# Reshaping a minibinder against a Xanthomonadales lysozyme

The surface this binder covered was a mostly helical face of a lysozyme from Xanthomonadales, where leucines, valines and alanines lay between charged side chains. The 68-residue minibinder met it with its second and third helices.

Target sequence: MVKVEGERLVAYRDTNGTLTIGVGHTGLDVTPGLRITSETSRVLLLRDLAWATNCVSKNVHVALTEPQWIALVSFVFNEGEHAFMTSTLLRLLNAADYASVPTQLLRWTKETINGRLVDNAGLVNRRAAEAVLWNSRAGAELSTPTRALYVGAP

Starting binder: MARRWRFSRKDAEGLSEPARALFNEMWDAFELLRRDFEDAPATSPQGRSFRFYARLYESFARNARAAR

Predicted starting complex, target first:
Amino acid sequence: MVKVEGERLVAYRDTNGTLTIGVGHTGLDVTPGLRITSETSRVLLLRDLAWATNCVSKNVHVALTEPQWIALVSFVFNEGEHAFMTSTLLRLLNAADYASVPTQLLRWTKETINGRLVDNAGLVNRRAAEAVLWNSRAGAELSTPTRALYVGAP
Amino acid sequence: MARRWRFSRKDAEGLSEPARALFNEMWDAFELLRRDFEDAPATSPQGRSFRFYARLYESFARNARAAR
């Protein structure tokens, strides 16, 4: 999924043709012509970030530093839960192969346009940033939380 | 009004261009959430989620300052 810039209050189609609203929000709740308030957009953003964080917490069984948490939340927010759950990245990480994760992130640089996989410069840059964070030595270790984050329905 | 959070967009100044771009994207998202949720009680679902996300972002800012 290509990163969406800024907040949009009226549904539009992204480069993949996916109906999108708010700050990168997609799903069955987004219909053509849908309009939301800025307040609803921010509730959706908080919910989507919480959902991405819970996805990382649920699926990663090894310790992560805070920068590594940011990298994975960014990845899940951008690529979705299914992509993360089925990824070689996750399998290697859960085997404690932290060193392979930057290489695995850098494989996620393509988008589908008219049935073809093509490189997307924005995704290349995003994966590079996530890899830099993954290799960061700063920050405390943040254990995989056992508690789910929740924001309620909009 | 006094600032509640000890980080800002200035914290990206030490980052390489790819990491700086992600930092700025996350800063913009944080500012949107802060407007609505910064005062949500820490015991509320929204407050818990916002504070966890803010903690991650604060860590990113510390990393950015330490990195260069």
């Amino acid at each position: 999924m290509v990163k969406v810039e800024g907040e949009r209050l009226v549904a539009y189609r992204d480069t993949n043709g996916t109906l999108t609203i708010g700050v990168g929000h997609t799903g069955l709740d987004v219909t053509p012509g849908l309009r939301i308030t800025s307040e609803t957009s921010r509730v959706l953003l908080l919910r989507d970030l919480a959902w991405a964080t819970n996805c990382v917490s649920k699926n990663v069984h090894v310790a992560l530093t805070e920068p590594q948490w940011i990298a994975l939340v960014s990845f899940v927010f951008n690529e979705g839960e299914h992509a993360f759950m089925t990824s070689t990245l996750l399998r290697l990480l859960n085997a404690a192969d932290y060193a392979s994760v930057p290489t695995q992130l850098l494989r996620w640089t393509k988008e589908t346009i008219n049935g073809r996989l093509v490189d997307n410069a924005g995704l290349v840059n995003r994966r590079a940033a996530e890899a830099v964070l993954w290799n960061s030595r700063a920050g405390a270790e943040l254990s995989t939380p056992t508690r789910a984050l929740y924001v309620g329905a909009p | 009004m006094a600032r509640r959070w000890r980080f800002s967009r200035k914290d990206a100044e030490g980052l390489s261009e790819p990491a700086r771009a992600l930092f700025n994207e996350m800063w913009d998202a944080f500012e949107l959430l802060r407007r609505d949720f910064e005062d949500a009680p820490a015991t509320s679902p929204q407050g818990r989620s916002f504070r966890f996300y803010a903690r991650l972002y604060e860590s990113f800012a510390r990393n950015a300052r330490a990195a260069r």

All structures and binding effects here were computed, not measured. A script chose the changes, making each mutant from the running best.

## 1. L56→F

Binder L56, in helix 3, only grazed the target around W69, I70 and V73. The predicted effect of L56→F on binding was unfavorable. No reliable pose emerged, perhaps because a rigid ring fitted this spot less easily than leucine.

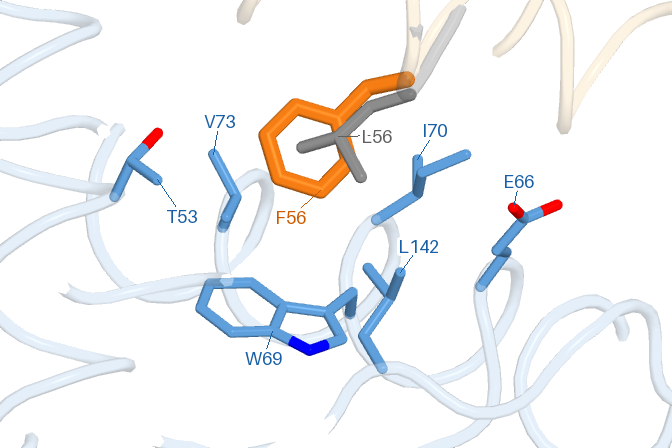
L56→F near target W69, I70 and V73, with the old side chain gray, the new one orange and target residues blue. These views use one predicted model apiece and draw its polar contacts as dashes; some don't hold up in repeat predictions, and the text doesn't count them.

## 2. P18→V and L22→H

In helix 2, P18 rested against target A128 and A129, and L22 against A129. With both changed, the modelled grip loosened. The binder could not be placed with confidence. Polar histidine may suit an alanine surface poorly, though either change could have been responsible.

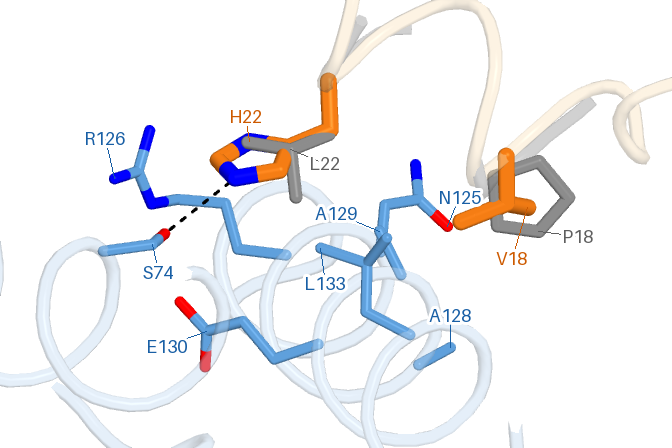
P18→V and L22→H beside target R126, A128 and A129.

## 3. R62→L

R62, in helix 3, formed a salt bridge with target E66. According to the model, R62→L decreased binding. The pose became uncertain, plausibly because leucine offered the glutamate no opposite charge.

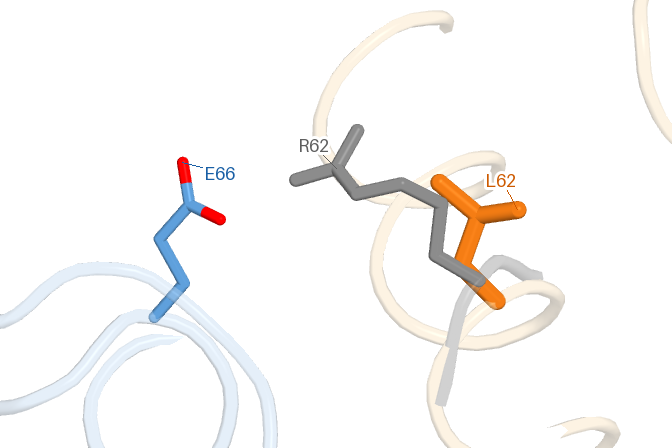
R62→L next to target E66.

## 4. L22→W and S59→I

L22 touched target A129, while S59 in helix 3 hydrogen-bonded to target E66. Predicted binding moved downward from the running best, with no dependable pose. Isoleucine could not keep the hydrogen bond, and tryptophan may have been too bulky, but their effects were not separated.

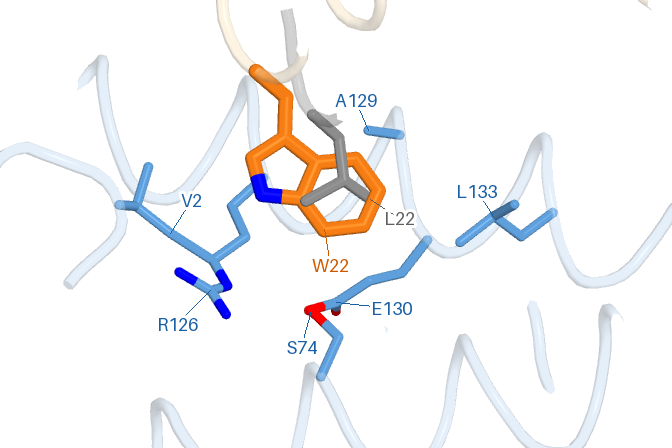
L22→W among target R126, A129 and L133.

## 5. P18→R and F50→Y

P18 lay against target A128 and A129, and F50 in helix 3 brushed target L46. The computed verdict on this pair was unfavorable. Without a trustworthy pose, one can only suspect that added polarity was unwelcome beside these nonpolar residues.

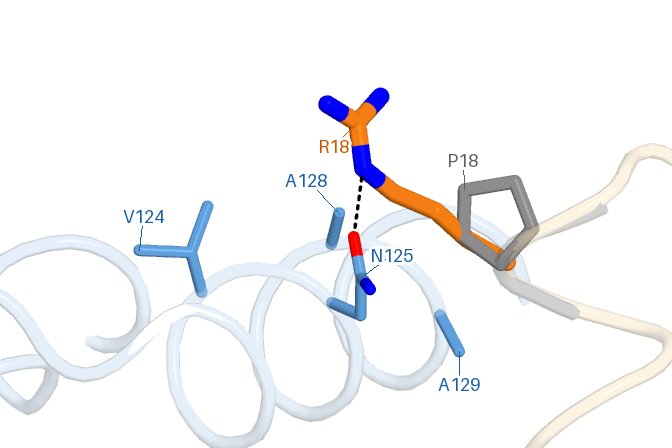
P18→R near target N125, A128 and A129.

## 6. A29→I

A29, in helix 2, scarcely reached target L45. With A29→I, predicted engagement intensified greatly. Isoleucine settled against L45, probably filling hydrophobic space that alanine's methyl group had left open. This mutant became the running best.

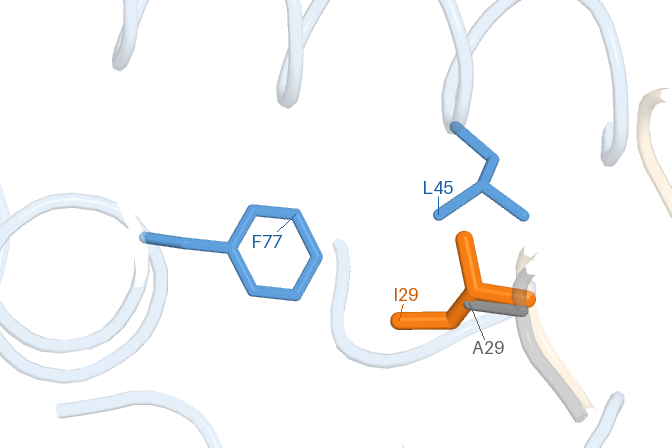
A29→I with target L45 and F77.

## 7. D36→E and F37→Y

In helix 2, D36 made a salt bridge with target R42, and F37 nestled against target R42, V43 and L46. The predicted effect was strongly unfavorable, and the pose was unresolved. Even conservative changes can matter: the longer acid or the added hydroxyl may have upset a close fit.

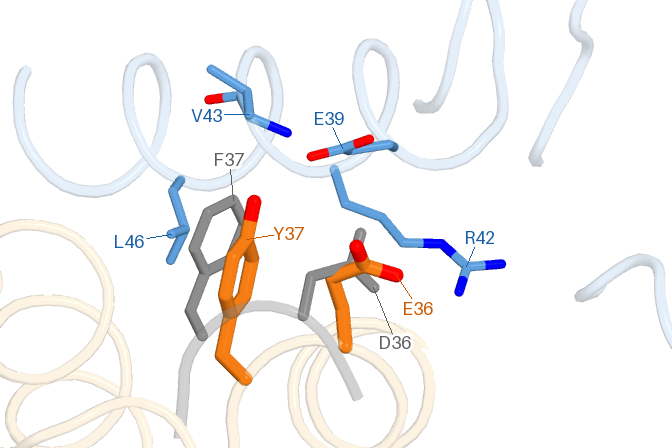
D36→E and F37→Y facing target E39, R42, V43 and L46.

## 8. F50→S and S59→F

F50 lightly touched target L46, and S59 hydrogen-bonded to target E66. These changes loosened the modelled grip considerably, leaving no convincing pose. As in mutant 4, position 59 lost its hydroxyl, though removing the F50 ring could also have mattered.

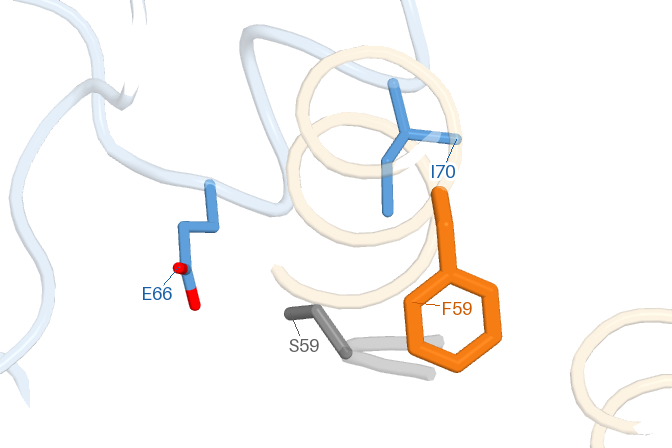
S59→F, laid onto the earlier design's pose, beside target E66 and I70.

## 9. L33→I

L33, in helix 2, lay against both L45 and L46 of the target. According to the model, L33→I decreased binding sharply. Isoleucine kept L45 but lost L46. The two side chains are isomers, so shape was the likely cause: isoleucine branches closer to the backbone.

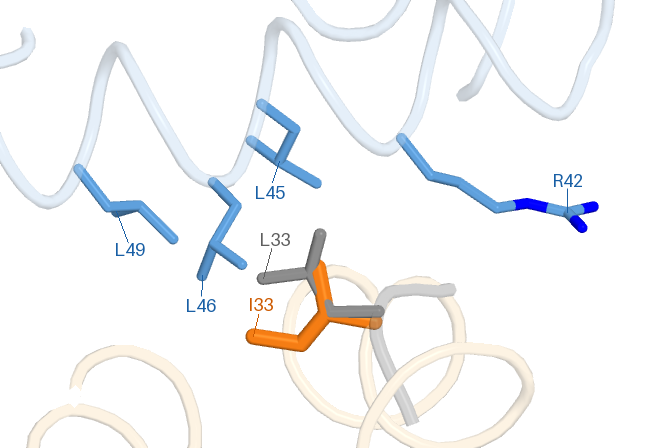
L33→I against target L45 and L46.

## 10. P18→T and S49→F

P18 contacted target A128 and A129, while S49 in helix 3 contacted target L46. Predicted binding fell far below the running best, and the model found no secure placement. A ring at 49 may have crowded the interface, but the loss of proline could equally be to blame.

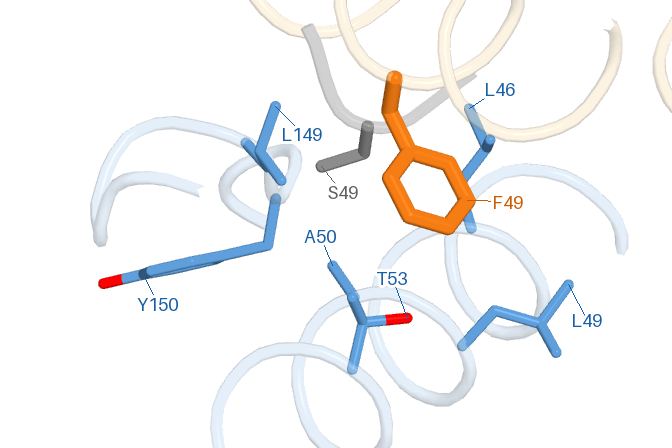
S49→F near target L46, L49 and A50.

## 11. S49→T and L56→A

S49 touched target L46, and L56 now rested on target I70. The computed call was strongly unfavorable. T49 reached both L46 and A50 of the target, and A56 still touched I70, but binder F60 lost its contact with I70. Shrinking L56 may have weakened the packing there, although it was not tested alone.

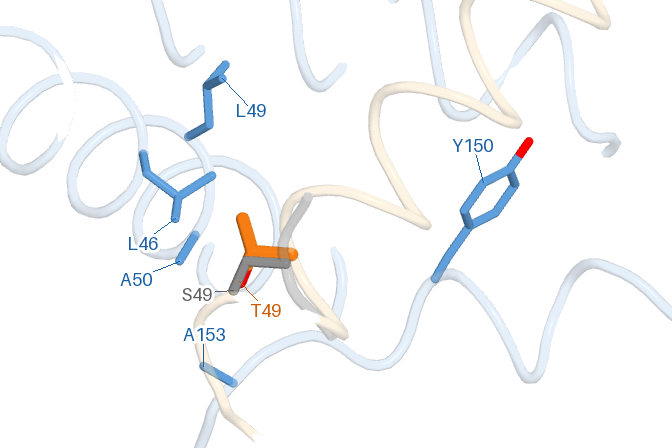
S49→T beside target L46 and A50.

## 12. P18→Y and F52→Y

P18 sat against target A128 and A129, and F52 in helix 3 against target T53 and W69. Predicted engagement faded steeply, with no reliable pose to explain why. Every mutant replacing P18 had fared worse, though always alongside another change.

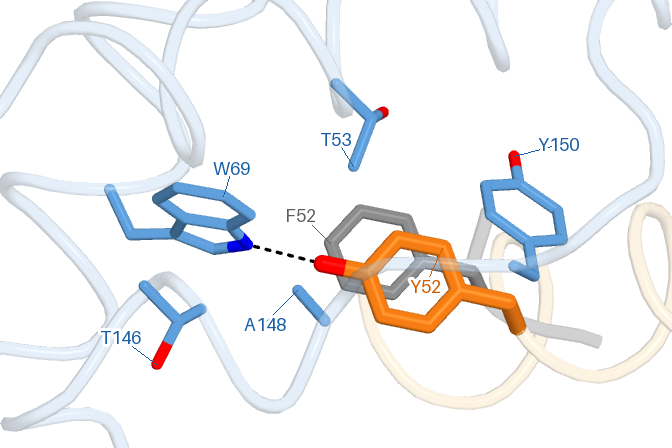
F52→Y near target T53 and W69.

## 13. F52→R and N63→Y

F52 leaned on target T53 and W69, while N63 in helix 3 only skimmed target P67. The predicted effect was favorable. Y63 spread across target P67, L133, S136 and A138, whereas R52 just grazed N54 and G152. Binder L56 gained target V73, and binder L32 lost target L45. The broad tyrosine contact seems the likelier source of the gain, but neither change was isolated. Both were carried forward.

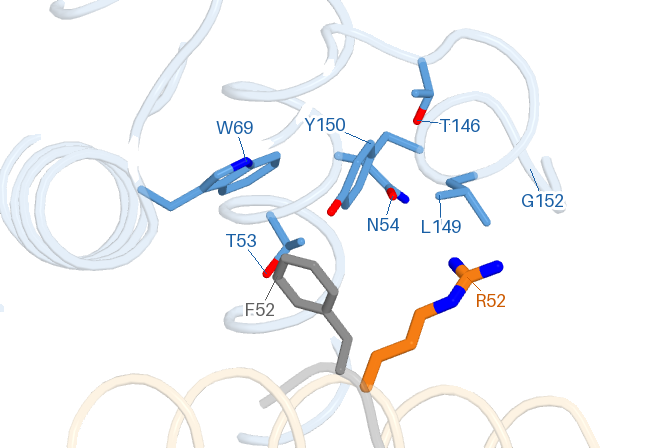
F52→R near target T53, N54, W69 and G152.

## 14. A19→L and R35→E

In helix 2, A19 hardly touched target A129 and V132, and R35 sat close to the like-charged target R42. Together, the changes tightened the modelled grip. L19 covered target A129, V132 and L133, and E35 formed a salt bridge with R42. Binder P18 also reached target N125, and L32 gained a backbone hydrogen bond to R42. Fuller packing and replacing repulsion with attraction could both have helped. This became the running best.

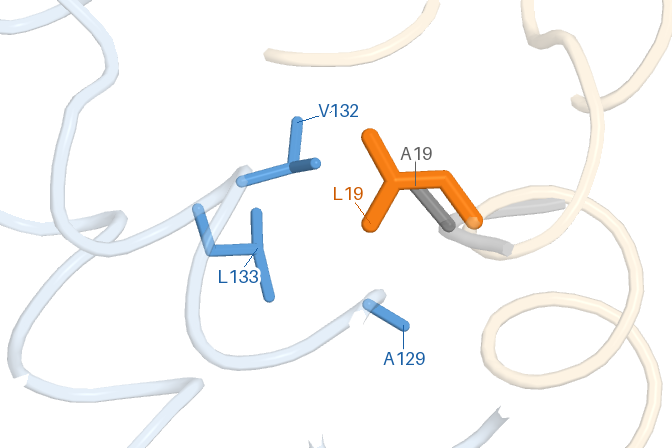
A19→L against target A129, V132 and L133.

## 15. D36→S and S49→E

D36 was salt-bridged to target R42, and S49 touched target L46. According to the model, binding stayed about the same. S36 hydrogen-bonded to R42 instead, and E49 contacted target L46 and A50. With E35 nearby, the D36 charge may have been less necessary, or the changes may have offset each other. Neither was kept.

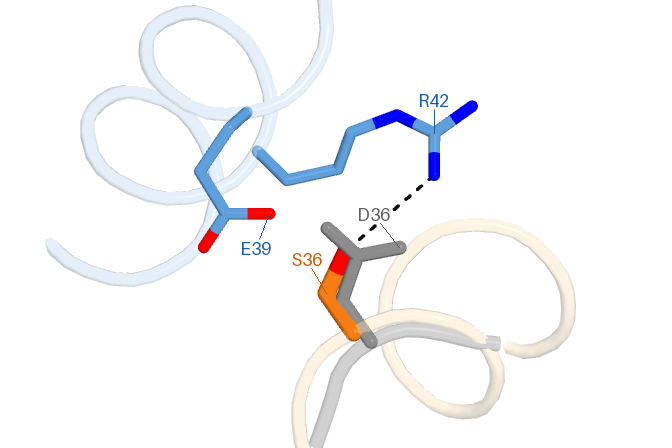
D36→S beside target E39 and R42.

## 16. D36→S and A61→L

D36 paired with target R42, while A61 in helix 3 had no steady target contact. Predicted binding moved downward. S36 again hydrogen-bonded to R42, and L61 made no lasting contact. Binder S59 and Y63 gained hydrogen bonds to target E66, but P18, M26 and L56 lost their contacts with target N125, I70 and V73, respectively. The binder may have shifted, though the contacts did not reveal which change was responsible.

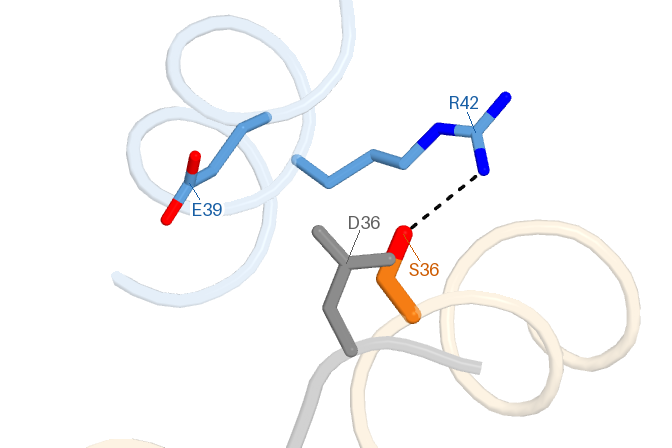
D36→S with target E39 and R42.

## The resulting design

The best design was mutant 14, carrying A19→L, A29→I, R35→E, F52→R and N63→Y. It had a confidently modelled interface and was predicted to bind far better than the start.

Final binder: MARRWRFSRKDAEGLSEPLRALFNEMWDIFELLREDFEDAPATSPQGRSFRRYARLYESFARYARAAR

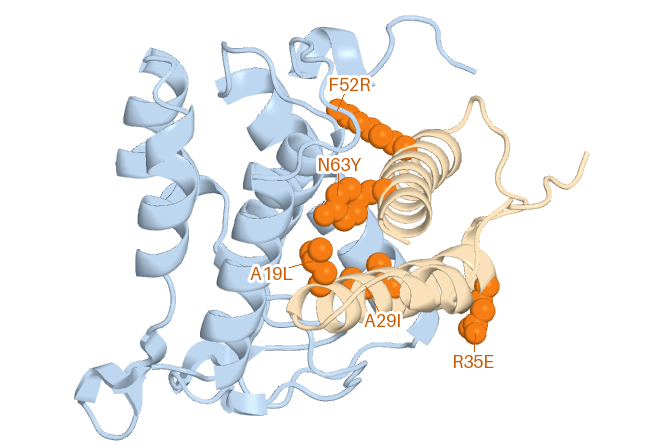
The final complex, with the target pale blue, the binder pale orange and side chains that differ from the start as orange spheres.

## What this target wants

The predictions favor well-fitted hydrophobic side chains over the target's L45 and L46: isoleucine at binder position 29, leucine at 33 and phenylalanine at 37. The clearest single-change evidence lay here, with a large predicted gain for I29 and a large loss for I33.

Across target I70, V73 and the A129 to L133 stretch, they favor leucine at binder positions 19, 22 and 56, phenylalanine at 60 and tyrosine at 63, with proline kept at 18. Support here came mostly from paired changes or modelled contacts.

The target's charges appear to want opposite partners: binder E35 and D36 for R42, E25 for R126, and R62 for E66, with a small polar S59 alongside.

The predictions argue against a positive charge facing R42, hydrophobic replacements facing E66, and a ring at 56. Added bulk accompanied gains at 19, 29 and 63, where short side chains had only just reached nonpolar surface, but it was no general recipe.